# Mutating an antibody Fv against peptidase inhibitor family I36

Target, peptidase inhibitor family I36 (residues unprefixed): MFIPRTKIRGAATAAAMAATLIGLGAGTAGAADWPPLQEGGYLYAGSNGSGTVTAVDLDDLGTCHTPSRASLSIQIVSGSRSVVVYSGAGCTGASWASGSLAQSNLPWAALSYRVVPA

Starting Fv (heavy chain HC, light chain LC, each numbered sequentially): VH: QVQLVQSGAEVKKPGSSVKVSCKASGGSISRTGISWVRQAPGQGLEWMGWIAIAFGKTNYAQKFQGRVIITADESSNTAYMELNSLKSEDTAVYYCAKPPEPPYKSEISLSPDGFAIWGQGTMVTVSS VL: DIVLTQTPLSLPVSLGDQASISCRSSQSLVDYFGITYLHWYLQKPGQSPKLLIYKVSNRASGVPDRFSGSGSGTDFTLKISRVEAEDLGVYFCSQTTLNPRTTFGAGTKLELK

Here is the predicted structure of the unmutated complex.
């Protein structure tokens, strides 16, 4: 696990999220081994949809969330909502928007997020 | 480098339909959305809609809802735009366009980035 | 939908002039996270549009640094510091929502006096 951002200070968390890896069919590193696309928003602690998952409540518009672990990748299948991620906690620092339909590694480790209308 | 090559010009009568193709090379049409944009002679650009094959979704501009059908065939790497009930006002050049490819092969995104890649355009003339 | 109003619709210039083109949106384009999906295209006669500037101020690959974009909220500007013959054509601004849904301005024709 790597966190290569200068705007992110000591954000490495040791959160024990092993249980969340078991139920998603993801978690092993491999070329093109993303979890199957499904409706909803999902932030992953690892690249390519790997590691601990944070299930995003796409109906919770505007609220800033700071999960215990940074996220490195996202899947979103919505059509009406987008996730915006931030390099800092509390929705501070650099920002990046997924759009309503995406499967992507994040441009940097994201410490926080919110949901916006698409 | 991704390229989009469109089918040739068409002359149509009012009330008929047209189906324009947009074949991609150098990349898969499944990695981004494919949009259709038209331009009437001497006029500006109008976004018509997009298809996102990887997600099984389409979205149409309100003006064209009910008349436009955007489809794609992943095996031939080709998107299509069909416009029904043609009128003389539908005389235009029709473009397919897409945002840049995501940097990693397994990434798929309908990024709101600008259209970096355009087809050459297909002139559709609707006249009696 | 968001309406983009470009001014002027026609901009006569001499080669070497500075040119400035305005794009005004009917509502603020800043989502409440500071991201603005306002883009500029150049369409030369007989050609497809080409992406020139994306997200207000970022030059697309291969675009000379004489092109610059700026603005925020509802008011955006494209500037050309020294117009060259290859810059003549029609400039369109566009915006894209996070869906994405796109609208275009009506265009500004940059032409020789």
């Amino acid at each position: 696990m790597f966190i290569p951002r200068t705007k992110i200070r000591g954000a490495a968390t040791a959160a024990a999220m092993a249980a969340t890896l078991i139920g998603l069919g993801a978690g092993t590193a491999g070329a093109a081994d993303w979890p199957p696309l499904q409706e909803g928003g999902y932030l992953y602690a690892g690249s390519n949809g790997s590691g601990t998952v944070t299930a995003v409540d796409l109906d919770d518009l505007g609220t800033c969330h700071t999960p215990s672990r940074a996220s490195l990748s996202i899947q979103i299948v919505s059509g009406s909502r987008s996730v915006v991620v931030y390099s800092g906690a509390g929705c501070t620092g650099a920002s990046w928007a997924s759009g309503s339909l995406a499967q992507s590694n994040l441009p940097w480790a994201a410490l926080s997020y919110r949901v916006v209308p698409a | 480098q991704v390229q989009l090559v469109q089918s040739g010009a068409e002359v149509k009568k009012p009330g008929s339909s047209v189906k324009v193709s947009c074949k991609a090379s150098g990349g898969s049409i499944s990695r981004t959305g494919i949009s259709w944009v038209r331009q009437a002679p001497g006029q500006g650009l109008e976004w018509m809609g997009w298809i996102a094959i990887a997600f099984g979704k389409t979205n149409y501009a309100q003006k064209f809802q009910g008349r436009v059908i955007i489809t794609a065939d992943e095996s031939s790497n080709t998107a299509y735009m069909e416009l029904n009930s043609l009128k003389s006002e539908d005389t235009a050049v029709y473009y397919c366009a897409k945002p840049p490819e995501p940097p990693y092969k397994s990434e798929i995104s309908l990024s709101p980035d600008g259209f970096a890649i355009w087809g050459q355009g297909t002139m559709v003339t609707v006249s009696s | 939908d968001i309406v983009l109003t470009q001014t002027p619709l026609s901009l006569p210039v001499s080669l070497g002039d500075q040119a400035s083109i305005s794009c005004r949106s009917s509502q603020s384009l800043v989502d409440y996270f500071g991201i603005t999906y306002l883009h500029w295209y150049l369409q030369k006669p007989g050609q497809s549009p080409k992406l020139l500037i994306y997200k207000v101020s970022n030059r697309a690959s291969g675009v000379p640094d004489r092109f610059s974009g700026s603005g925020s909220g509802t008011d955006f500007t494209l500037k050309i510091s020294r117009v060259e013959a290859e810059d003549l054509g029609v400039y369109f601004c566009s915006q894209t929502t996070l869906n994405p849904r796109t609208t275009f301005g009506a265009g500004t024709k940059l032409e020789l006096k």

All structures and binding outcomes here are computed predictions, not laboratory measurements.

## Step 1

Problem: HC S106 in CDR-H3 hydrogen-bonds to W34 and, through its backbone, Q103. LC Y37 in CDR-L1 has no stable contact. How does HC S106E/LC Y37F fare?

Solution: It greatly underperforms the starting design in silico. No reliable pose emerges. Glutamate may be too large beside W34, but either mutation could be responsible.

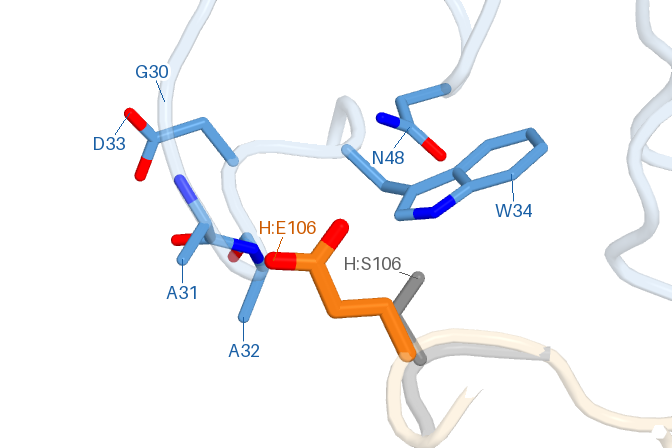
HC S106E near D33 and W34, with the old side chain gray, the new orange and target residues blue. Throughout, dashed lines are the polar contacts of just the one model drawn; only those that persist from model to model count as bonds in the text.

## Step 2

Problem: In CDR-L1, LC Y32 touches V116, while LC F33 packs against V84, Y86, R114 and V116 and makes a backbone hydrogen bond to S95. What does LC Y32M/F33W do?

Solution: The predicted loss is large, and the placement uncertain. Reshaping both neighboring aromatics may spoil their fit against the target's strands.

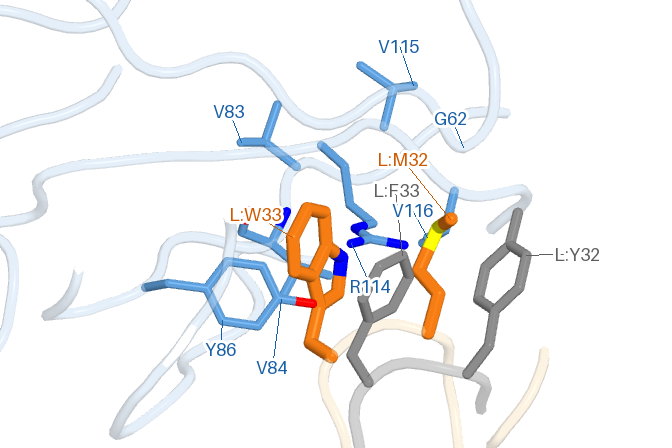
LC Y32M/F33W near V84, Y86, R114 and V116.

## Step 3

Problem: LC L98 in CDR-L3 nestles among S82, A97, G99 and A118, pairing backbones with S100. HC S106 bonds to W34 and Q103. What follows from HC S106G/LC L98F?

Solution: The variant is expected to be a much weaker binder. It has no dependable pose. Phenylalanine may overfill the leucine's niche, though the serine's hydroxyl is also gone.

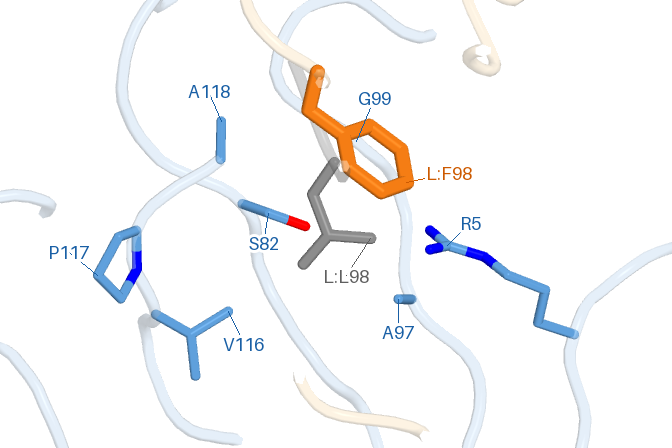
LC L98F near S82, A97, G99 and A118.

## Step 4

Problem: LC F33 covers the patch around V84, and LC L98 the one around A97. How does LC F33M/L98M compare?

Solution: It underperforms in silico. In a shifted pose, LC M33 touches only V84 and LC M98 holds no lasting contact. HC W50 and HC L110 lose interactions with L101, and LC N99 its bond to G79. Hydrophobicity alone seems insufficient without the ring and branched shapes.

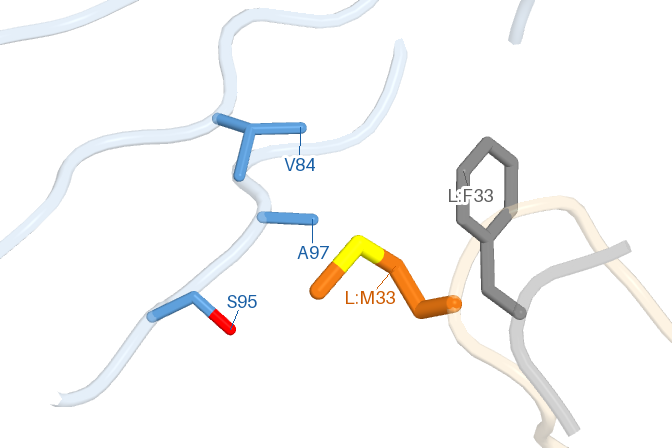
LC F33M near V84, S95 and A97.

## Step 5

Problem: HC F55 in CDR-H2 packs against L37, V77, L101 and A102, and LC F33 against the V84 patch. What happens when HC F55Y/LC F33Y adds a hydroxyl to each?

Solution: A large predicted loss results, with no trustworthy pose. Burying a hydroxyl in the nonpolar surroundings of HC F55 could be costly.

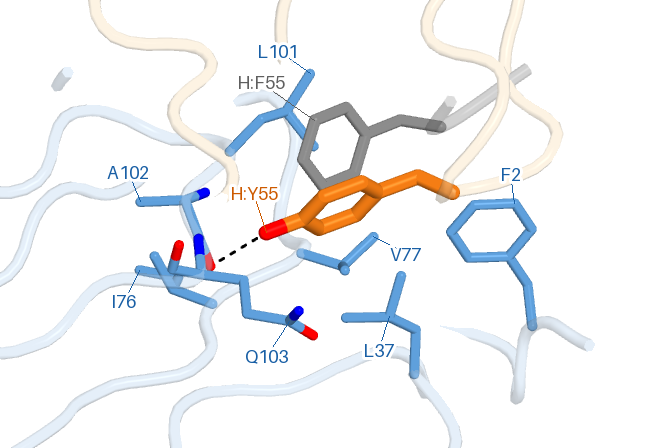
HC F55Y near L37, V77, L101 and A102.

## Step 6

Problem: HC S106 bonds to W34 and Q103. What does HC S106G do alone?

Solution: It outperforms the starting design in silico and becomes the current lead. The pose shifts, giving up the W34 bond but keeping the backbone bond to Q103. Glycine's small size or flexibility may help the loop settle. This also implicates LC L98F in step 3.

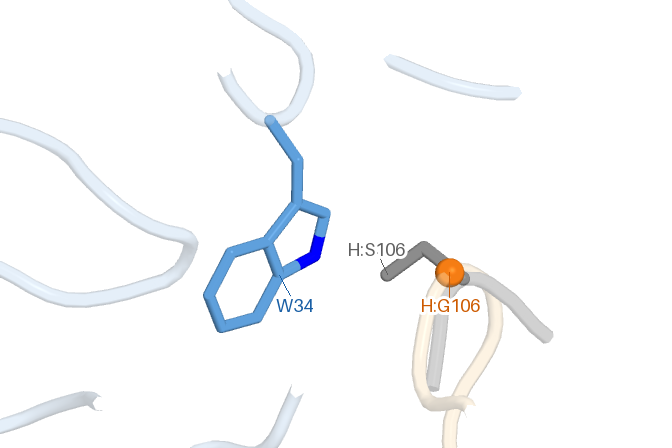
HC S106G beside W34.

## Step 7

Problem: In the current lead's CDR-L1, LC V30 has no persistent contact and LC Y37 grazes A97. What is the effect of LC V30D/Y37F?

Solution: The pair brings a predicted gain and joins HC S106G in the current lead. The pose moves and LC F37 packs against I3, while LC D30 stays unengaged. Phenylalanine plausibly suits that nonpolar neighbor, but neither mutation can be credited separately.

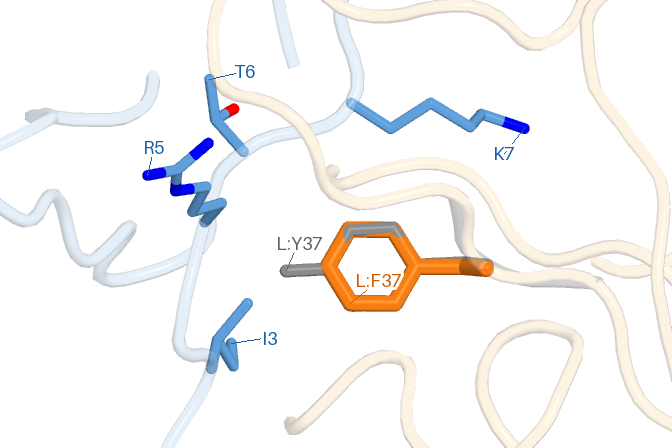
LC Y37F near I3, R5, T6 and K7.

## Step 8

Problem: LC Y32 now only brushes I8. LC L98 contacts S82, G99 and A118 and pairs with S100. How does LC Y32L/L98K perform?

Solution: It falls far below the current lead in silico, without a credible pose. Lysine may bring an unpartnered charge into the leucine's niche.

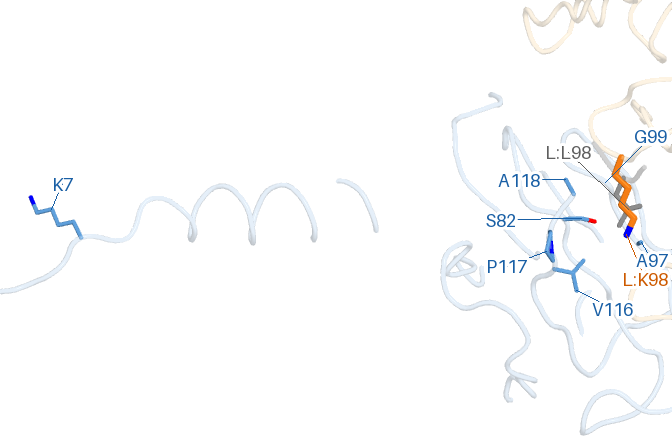
LC L98K near S82, A97, G99 and A118.

## Step 9

Problem: LC F33 now packs against I8, V84 and V116, with its backbone bonded to S95. What does LC F33Y do by itself?

Solution: Predicted binding is essentially unchanged, so the current lead stays. In a shifted pose, tyrosine trades I8 for R114 and keeps the other contacts. The hydroxyl seems tolerated, casting suspicion on HC F55Y in step 5, although the background differs.

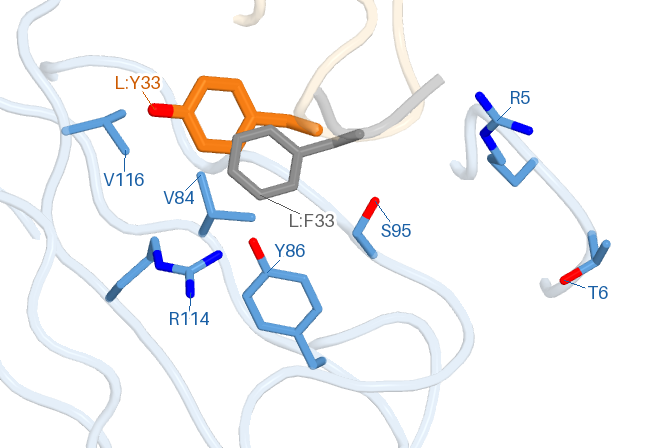
LC F33Y near V84, S95, R114 and V116.

## Step 10

Problem: HC P103 in CDR-H3 touches M1, and LC I35 in CDR-L1 lies against P4, R5 and T6. What comes of HC P103W/LC I35F?

Solution: It ties with the current lead in silico and is not kept. The pose changes, leaving HC W103 without a regular partner and LC F35 skimming S95. These contacts with the target's N-terminal segment may matter little.

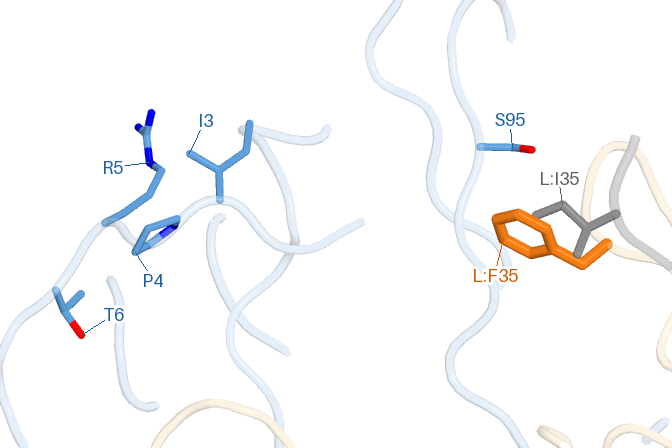
LC I35F near P4, R5, T6 and S95.

## Step 11

Problem: HC E107 in CDR-H3 packs against S104 and hydrogen-bonds to the backbone of N105. How does the shorter acid of HC E107D fare?

Solution: There is no clear predicted change, and the current lead stands. As the pose adjusts, aspartate keeps both contacts and adds hydrogen bonds to S104 and N105, while HC Y104 reaches N105. The new bonds may merely replace bonds to water.

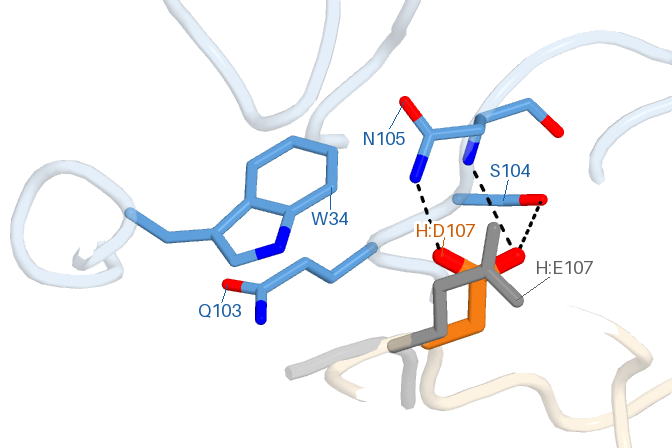
HC E107D near S104 and N105.

## Step 12

Problem: LC F33 contacts I8, V84, S95 and V116, and LC F37 rests on I3. What does LC F33Y/F37Y do?

Solution: It is expected to bind about as well as the current lead, which remains. The pose shifts: LC Y33 packs against Y86 and V116, LC Y37 grazes A97, and LC I35 gains contact with A97. Either ring seems acceptable at both positions, so the I3 contact may not explain step 7.

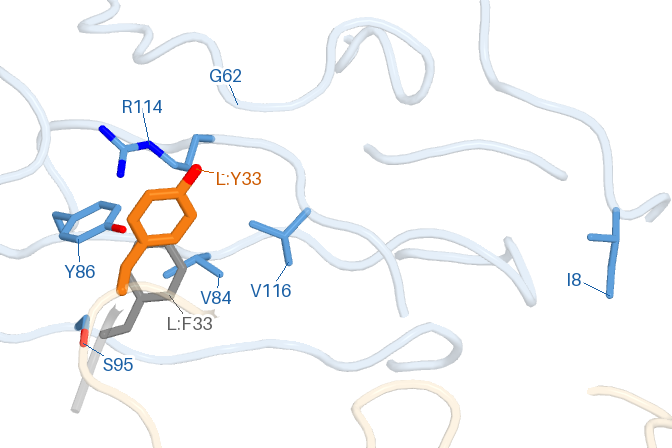
LC F33Y near V84, Y86 and V116.

## Step 13

Problem: HC L110 in CDR-H3 packs against L101 and pairs with its backbone. LC N99 in CDR-L3 hydrogen-bonds with G79 and S100. What follows from HC L110K/LC N99F?

Solution: The predicted loss is severe, and no convincing pose appears. Phenylalanine cannot replace asparagine's side-chain hydrogen bonding, and lysine puts charge near nonpolar L101, so both may contribute.

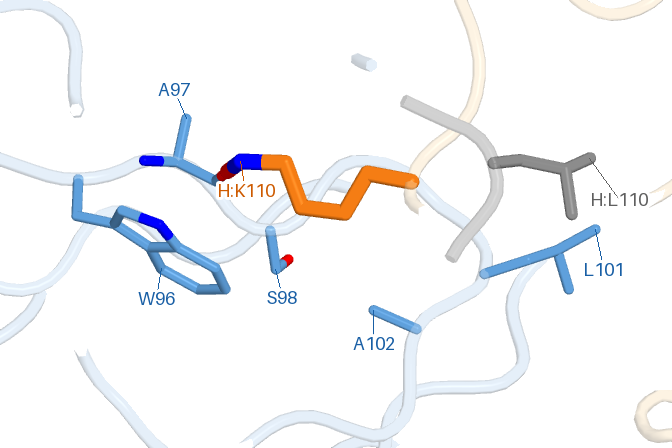
HC L110K near A97, L101 and A102.

## Step 14

Problem: HC Y104 in CDR-H3 makes no consistent target contact. What is the effect of HC Y104D?

Solution: It matches the current lead in silico and is set aside. Aspartate hydrogen-bonds to N105 in an altered pose, but as in step 11, extra bonding here appears to add little.

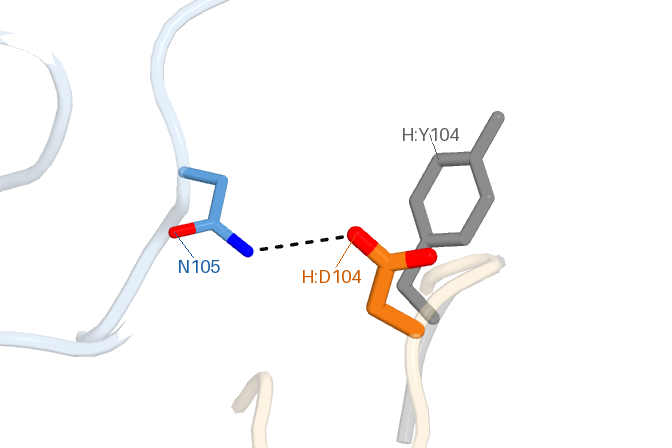
HC Y104D beside N105.

## Step 15

Problem: HC L110 packs and pairs with L101, while LC D31 in CDR-L1 lightly touches I8. How does HC L110K/LC D31N compare?

Solution: It is expected to be a far weaker binder. The pose shifts and LC N31 has no stable contact, yet HC K110 retains both L101 interactions, so contacts hardly explain the loss. Lysine, shared with step 13, is the suspect, perhaps because its charge is partly buried.

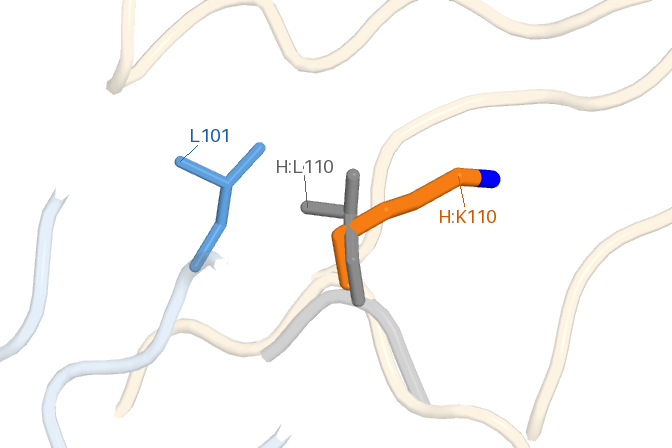
HC L110K beside L101.

## Step 16

Problem: HC K57 in CDR-H2 forms a salt bridge with E39 and packs against L101. LC Y32 brushes I8. What does HC K57L/LC Y32A do?

Solution: It underperforms badly in silico, with no reliable placement. Leucine cannot form the salt bridge, a likely cost, though losing the tyrosine may also matter.

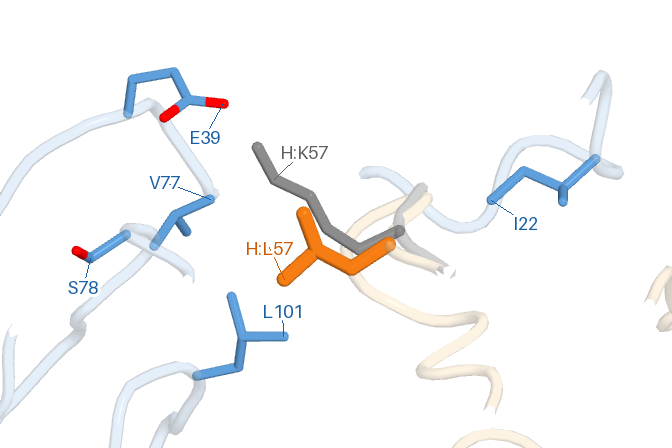
HC K57L near E39, V77 and L101.

## The final design

The best design carries HC S106G/LC V30D/LC Y37F. It has a confidently modelled interface and far outperforms the starting design in silico.

Final sequence: VH: QVQLVQSGAEVKKPGSSVKVSCKASGGSISRTGISWVRQAPGQGLEWMGWIAIAFGKTNYAQKFQGRVIITADESSNTAYMELNSLKSEDTAVYYCAKPPEPPYKGEISLSPDGFAIWGQGTMVTVSS VL: DIVLTQTPLSLPVSLGDQASISCRSSQSLDDYFGITFLHWYLQKPGQSPKLLIYKVSNRASGVPDRFSGSGSGTDFTLKISRVEAEDLGVYFCSQTTLNPRTTFGAGTKLELK

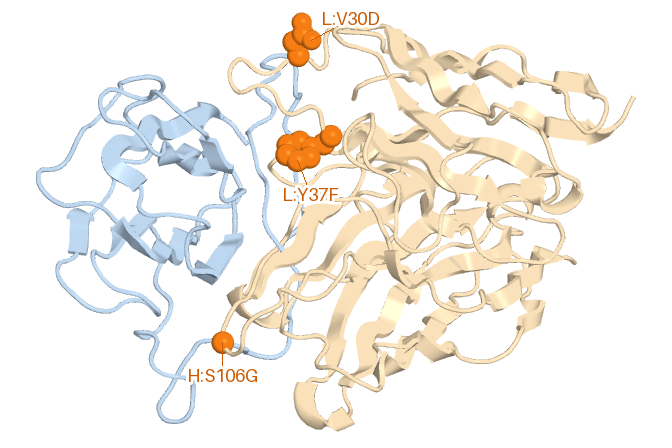
The final complex, target pale blue and binder pale orange, with mutated side chains as orange spheres.

## What this target wants

The predictions favor a binder centered on the target strand from L101 to N105. HC G106, HC I108 and HC L110 bond to it through their backbones, with glycine preferred over serine at HC 106. HC W50, HC F55 and HC L110 supply nonpolar packing around L101, and HC K57 offers a positive charge to E39.

On the light chain, they favor branched LC L98 near G99 and A118, polar LC N99 by G79 and S100, and phenylalanine or tyrosine at LC 33 over V84 and V116. LC D30 and LC F37 help as a pair, while extra hydrogen bonds around N105 bring no predicted gain.

They argue against glutamate at HC 106, tyrosine at HC 55, lysine at HC 110, and replacing HC K57, LC Y32, LC L98 or LC N99. Each warning comes from paired mutations, so individual blame remains an inference.